Mutating a nanobody against GTNG_1419

The target was UPF0346 protein GTNG_1419 from Geobacillus: MEKSFYRYLLRFRHGYEEDPVVRFANGAYDDHGFPKGSADYEELSGYLELNGDYLESMVIFDELWEQFLHET

The starting nanobody, numbered sequentially along the chain rather than by an antibody scheme: QVQLVESGGGVVQTGDSLMLSCTVSGHDFRIEASGWFRQTPRKQREFVAAIRSIADSTIYGNSVKGRFTVSRDNAKNMVYLRMNSLKPEDTAVYFCAVQVVPGPQIRGPEDFDYWGQGTQVTVSS

Predicted structure:
Amino acid sequence: MEKSFYRYLLRFRHGYEEDPVVRFANGAYDDHGFPKGSADYEELSGYLELNGDYLESMVIFDELWEQFLHET
Amino acid sequence: QVQLVESGGGVVQTGDSLMLSCTVSGHDFRIEASGWFRQTPRKQREFVAAIRSIADSTIYGNSVKGRFTVSRDNAKNMVYLRMNSLKPEDTAVYFCAVQVVPGPQIRGPEDFDYWGQGTQVTVSS
């Protein structure tokens, strides 16, 4: 049962290197400051806007967040 | 049943542009990714490009990056591949494919669930 967005995101780490979703997952994995235990959309969104150099666009985060909610 | 039909293939000259289309029909569930692969008689099927449902994120094979563009039109159930600056090395049968089983990974042909029959593209010197 996926109760953490971070754990859900880590499932996407493998694939083509240029895939923006793969880059997001690996960027978050490598980011020691990532709020790994957060289940709060506003906290995660705010963090990524300021610190998410590895995230190509916030639309990617928003759509992955919606998939996470529907799978849990 | 899901059906994929490619169109737009043909014979062109080096440097030309061509647009391939793929009609995706017969599905009643979300397409997670759409992609294009190509194959020549002497080689394994090569990844060309893909587009995810997630933010329409695009992925390109190294040999086509900067020259090809993948896109889709959900209202029309169409997937497109615009090919610019074509080279003789781009000569191949081009296949459209879709991933419908939810999964996080796009690694290669094994991750795609339905395939078209292919359309020939031939680029003359």

All structures and binding effects here were computed, not measured, and experiments might show something different.

1. The binder bearing E32V+R52D was predicted to stick to the target less well than the template, at this point the starting design. The mutations removed a negative charge from CDR1 and turned a positive charge in CDR2 negative. Neither binder had a reliable position on the target, so there were no contacts to explain the drop.

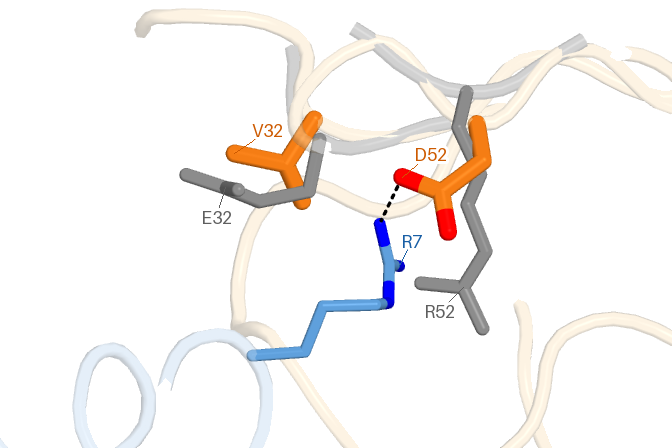
E32V+R52D near the target's R7, with the old binder laid onto the new pose, old side chains in gray, new ones in orange and target residues in blue. Dashes in these pictures mark polar contacts in a single prediction; the text follows the consensus of the predictions, so the two can differ.

2. Carrying I59V+I106F, the modelled complex appeared less stable than the template's. Valine trimmed a carbon from a CDR2 side chain, while phenylalanine put an aromatic ring into CDR3. The binder's placement remained uncertain, and the loss could not be assigned to either mutation.

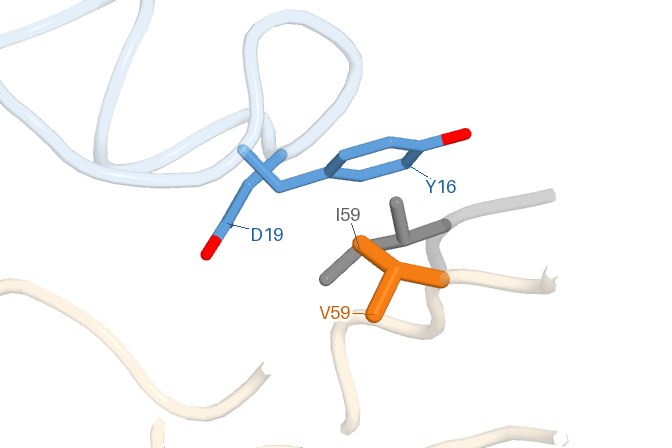
I59V with the target's Y16 and D19.

3. Next came S53G, probably a looser binder than the template, going by the prediction. Glycine removed a small polar side chain from CDR2. It also gives a backbone more freedom, which may have made the loop harder to order, though there was no trustworthy pose to check this against.

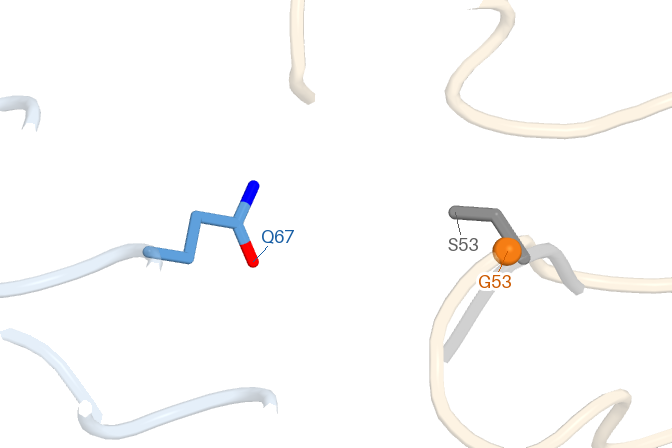
S53G with the target's Q67.

4. The mutant with Q105K+R107M was expected to hold the target more weakly than the template. In effect, a positive charge moved two places along CDR3, leaving a flexible, nonpolar methionine behind. No well-defined binding mode emerged, so the cause stayed unknown.

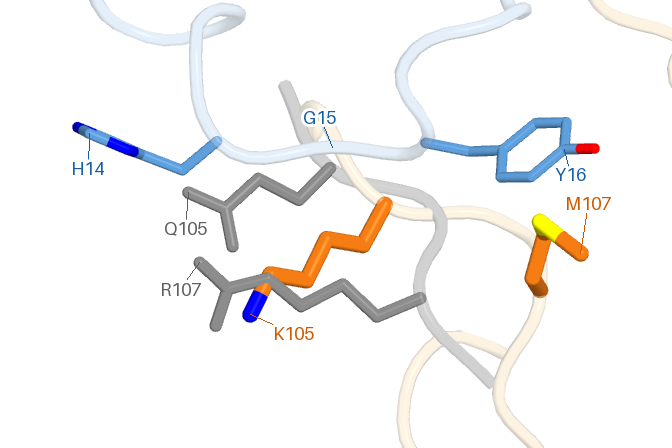
Q105K+R107M with the target's H14, G15 and Y16, the old binder laid onto the new pose.

5. With I54L+I59H, the computed complex looked less stable than the template's. Both mutations replaced CDR2 isoleucines, one with a differently branched isomer and the other with a polar ring. Again, the models were too unsure of where the binder sat to say why.

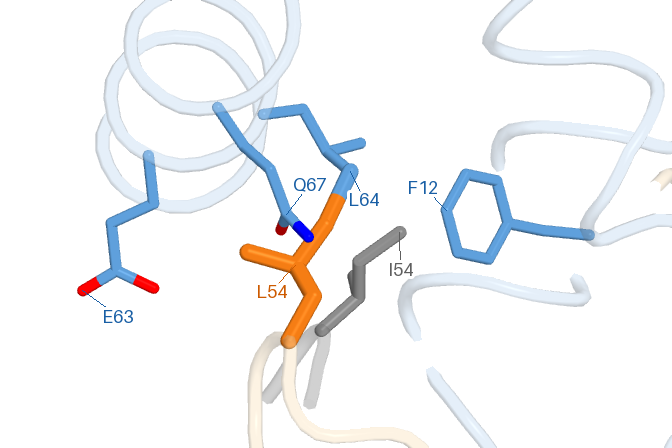
I54L with the target's F12, E63, L64 and Q67, the old binder laid onto the new pose.

6. I59P was likely to loosen binding relative to the template, according to the model. Proline restricts the backbone and lacks an amide hydrogen, which might have disturbed this end of CDR2. The mutant had no convincing pose either, and the starting design remained the template.

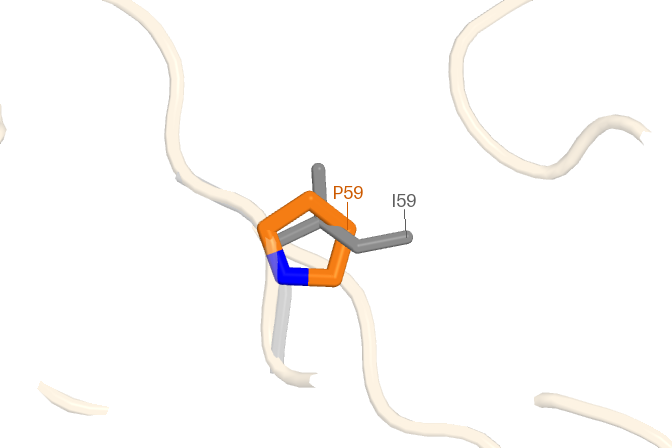
I59P, with the old binder laid onto the new pose and no target residue close enough to draw.

7. The binder bearing S57I was predicted to stick better than the template. For the first time it settled into a defined position, with the new CDR2 isoleucine resting against the target's P20 and I60. Both are nonpolar helix residues, and a branched hydrocarbon can cover such a surface far more fully than a small, polar serine. That probably gave the loop an anchor. S57I became part of the template.

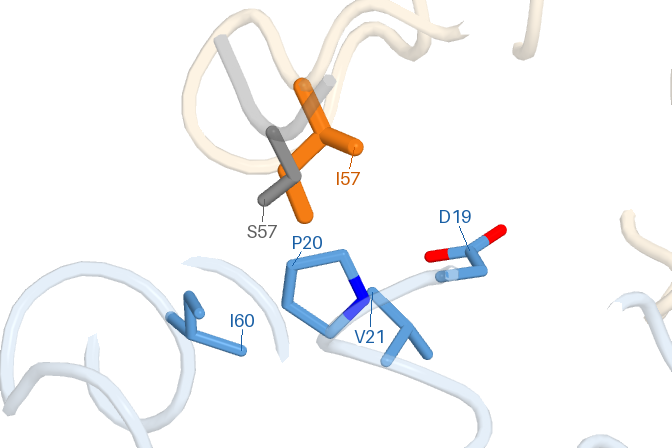
S57I with the target's D19, P20, V21 and I60.

8. Carrying I54F+I106L, the modelled complex appeared far less stable than the new template's. The binder's I54 had nestled against the target's I60 and L64, while I106 in CDR3 had only grazed the target's D19. After the mutations, the pose became uncertain again. Disturbing a good fit at position 54 was a plausible cause, since leucine there had also featured in a weaker prediction, but neither replacement was tested alone.

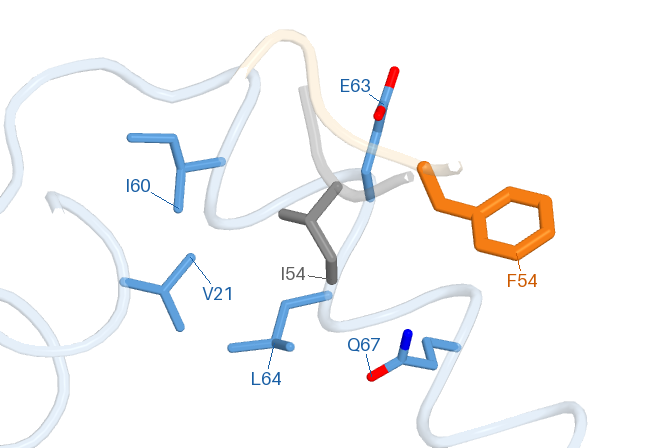
I54F with the target's V21, I60, E63, L64 and Q67, the mutant laid onto the earlier design's pose.

9. For S53R+I57D, the prediction was much looser binding than the template's, and the defined pose was lost. The binder's S53 had made only glancing contact with the target's E63, and I57 had covered the target's P20 and I60. Aspartate would put a charge against that nonpolar patch, close to the target's similarly charged D19. This seemed the likelier problem, although a long arginine in place of serine could also have crowded the interface.

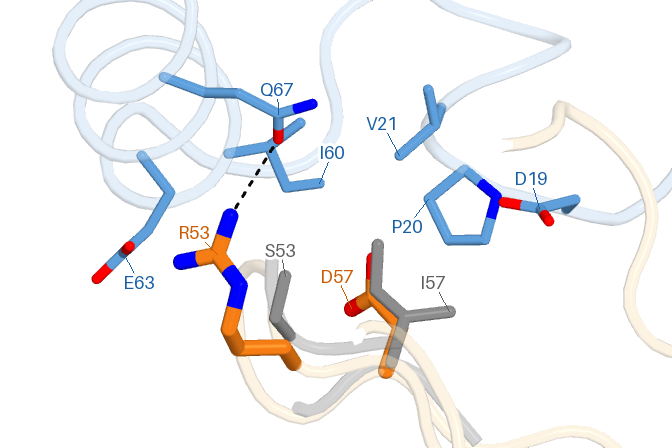
S53R+I57D with the target's D19, P20, V21, I60, E63 and Q67.

10. The binder with S53A+P102L was predicted to grip the target far better than the template. Its A53 just brushed the target's E63, as serine had. In CDR3, P102 had leaned on the target's Q67, and leucine kept that contact while also reaching the target's F12. Meanwhile, the binder's E32 lost a hydrogen bond to the same Q67. New hydrophobic packing against an aromatic ring offered a reasonable explanation for the gain, but the alanine may have contributed too. Both mutations entered the template.

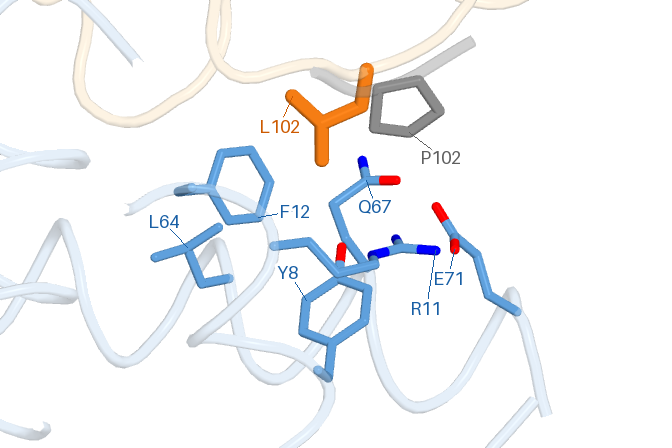
P102L with the target's Y8, R11, F12, L64, Q67 and E71.

11. With I59L+R107S, the computed complex looked much less stable than the template's. The mutated positions kept their partners: the binder's residue 59 lay against the target's Y16 and D19, and residue 107 against the target's Y16. Elsewhere, the binder's Y60 gained a backbone hydrogen bond to that tyrosine and its Q105 settled against the target's G15, while its A55 came away from the target's I60. The added contacts evidently did not make up for what was lost.

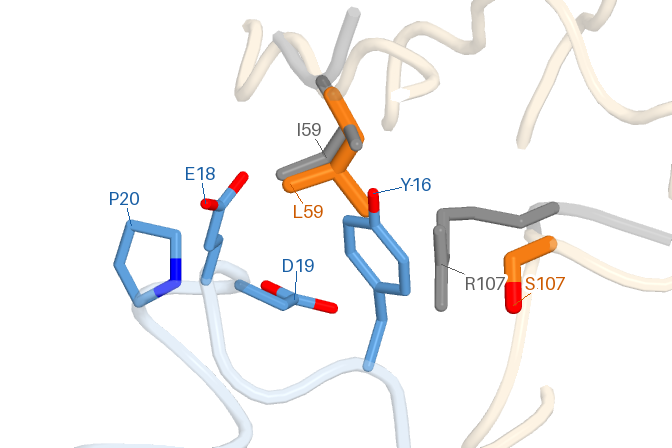
I59L+R107S with the target's Y16, E18, D19 and P20.

12. V100A was probably indistinguishable from the template in predicted binding. Neither valine nor alanine at this CDR3 position touched the target consistently, which may be why shortening the side chain mattered so little. The template kept its valine.

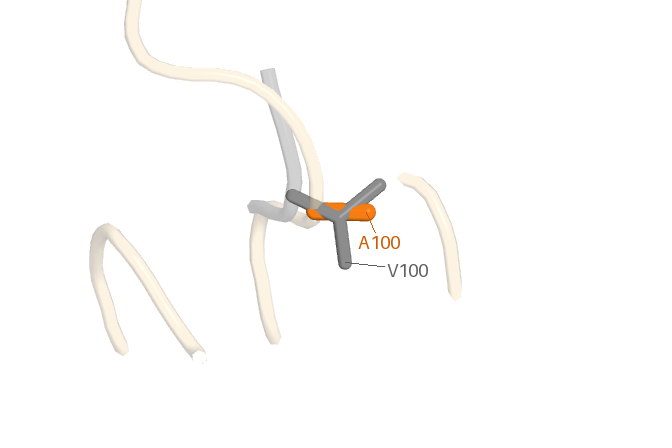
V100A, with no target residue close enough to draw.

13. The binder bearing E32Y+Q105T was expected to stick far less well than the template. In CDR1, tyrosine pressed against the target's Q67, which glutamate had only skimmed. In CDR3, Q105 had formed a hydrogen bond to the backbone of the target's H14, whereas the shorter threonine merely brushed the target's G15. The binder's A55 also lost its packing against the target's I60, and its L102 parted from the target's F12. Either mutation could have been responsible.

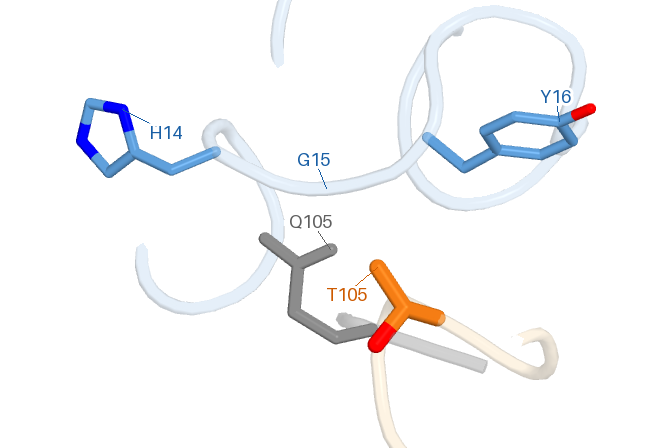
Q105T with the target's H14, G15 and Y16.

14. Carrying E32F, the modelled complex appeared less stable than the template's. Phenylalanine made fuller contact with the target's Q67 than glutamate had, yet that brought no benefit. A bulky ring may be a poor partner for this polar side chain, or the glutamate's charge may have mattered in a way the contacts did not reveal.

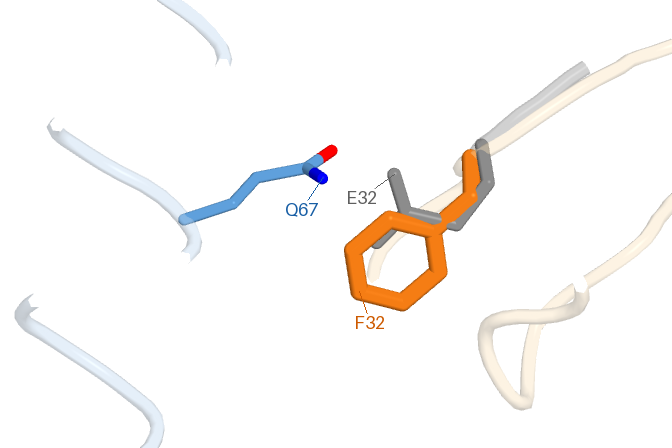
E32F with the target's Q67.

15. E32Y on its own was predicted to bind far more loosely than the template. The ring again lay against the target's Q67, and the same hydrophobic contacts disappeared as in mutant 13: the binder's A55 with the target's I60, and the binder's L102 with the target's F12. Tyrosine alone was thus enough for a large drop, leaving the cost of Q105T unknown. An aromatic ring here may nudge the binder out of its best fit, more severely when a hydroxyl lengthens it.

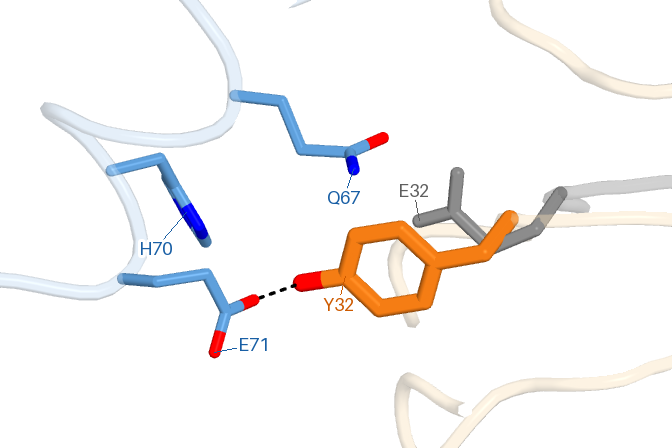
E32Y with the target's Q67, H70 and E71.

16. The mutant with R30K+Q99N was expected to hold the target much more weakly than the template. R30 in CDR1 had rested on the target's Q67, but lysine, despite having the same charge, made no lasting contact. Position 99 in CDR3 had no steady partner on the target before or after, and the binder's A55 again left the target's I60. Arginine's broad, flat tip may have been missed, or asparagine may have altered the support for CDR3.

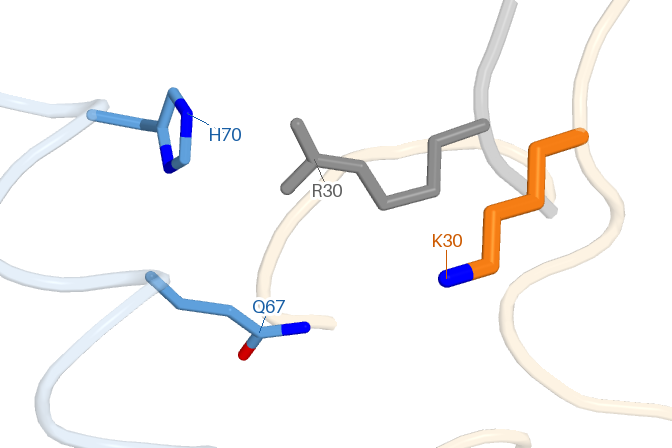
R30K with the target's Q67 and H70.

17. With R107S alone, the computed complex looked far less stable than the template's. Serine still touched the target's Y16, and the binder's Q105 gained contact with the target's G15, so the contacts themselves showed no obvious damage. Perhaps serine was too short to cover the tyrosine ring as arginine's long side chain could. This also meant that I59L need not have caused the drop in mutant 11.

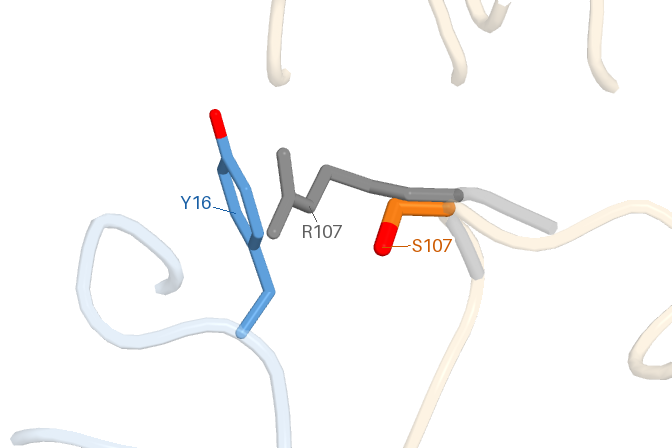
R107S with the target's Y16.

18. R107L+F112Y was probably tighter than the template, by the model's estimate. Leucine took over arginine's packing against the target's Y16, while position 112 in CDR3 made no consistent target contact with either ring. Set beside the serine result, this suggested that position 107 needed nonpolar bulk more than a positive charge. Methionine there had not helped in mutant 4, but it came with Q105K in a binder lacking a defined pose. An indirect benefit from F112Y could not be excluded, and both mutations were kept.

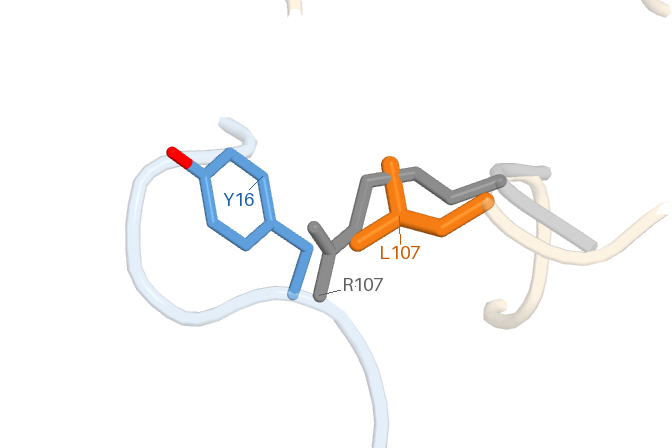
R107L with the target's Y16.

The best design overall carried S53A+S57I+P102L+R107L+F112Y. It had a confidently modelled interface and was predicted to bind far better than the starting nanobody.

Its sequence: QVQLVESGGGVVQTGDSLMLSCTVSGHDFRIEASGWFRQTPRKQREFVAAIRAIADITIYGNSVKGRFTVSRDNAKNMVYLRMNSLKPEDTAVYFCAVQVVLGPQILGPEDYDYWGQGTQVTVSS

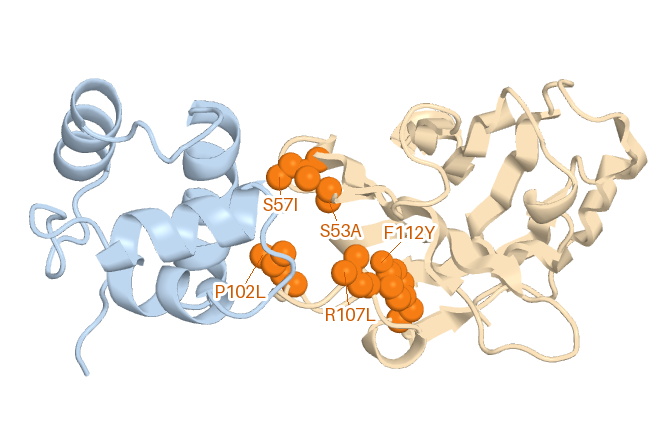
The final complex, with the target in pale blue, the binder in pale orange and the side chains that differ from the start as orange spheres.

For this target, the predictions favor nonpolar side chains on the helices, centered on CDR2. In the final model, the binder's I57 covered the target's P20 and I60, and it was the only mutation shown to help on its own. Beside it, the binder's I54 lay against the target's I60, E63 and L64. Its A55 packed against the target's V59 and I60 and made a backbone hydrogen bond to the target's E63. From CDR3, L102 reached the target's F12 and Q67, and P104 met the target's F12 and H14.

Along the target's loop, the models favor hydrophobic cover for Y16, supplied by the binder's I59 and L107, with polar partners around it. The binder's Q105 hydrogen-bonded to the backbone of the target's H14. Its R52 formed a salt bridge with the target's D19, and its framework K65 formed another with the target's E18, although none of these polar residues was tested individually.

The predictions argue against aromatic rings at binder position 32, serine at 107 and, on evidence from before the pose was defined, glycine at 53 or proline at 59. Paired mutations suggest caution with a charge at 57, a long side chain at 53, and replacements for I54 or R30. Extra contacts alone were a poor guide: the favored designs kept well-fitted aliphatic side chains on the target's nonpolar patches, with positive charges facing its acidic loop.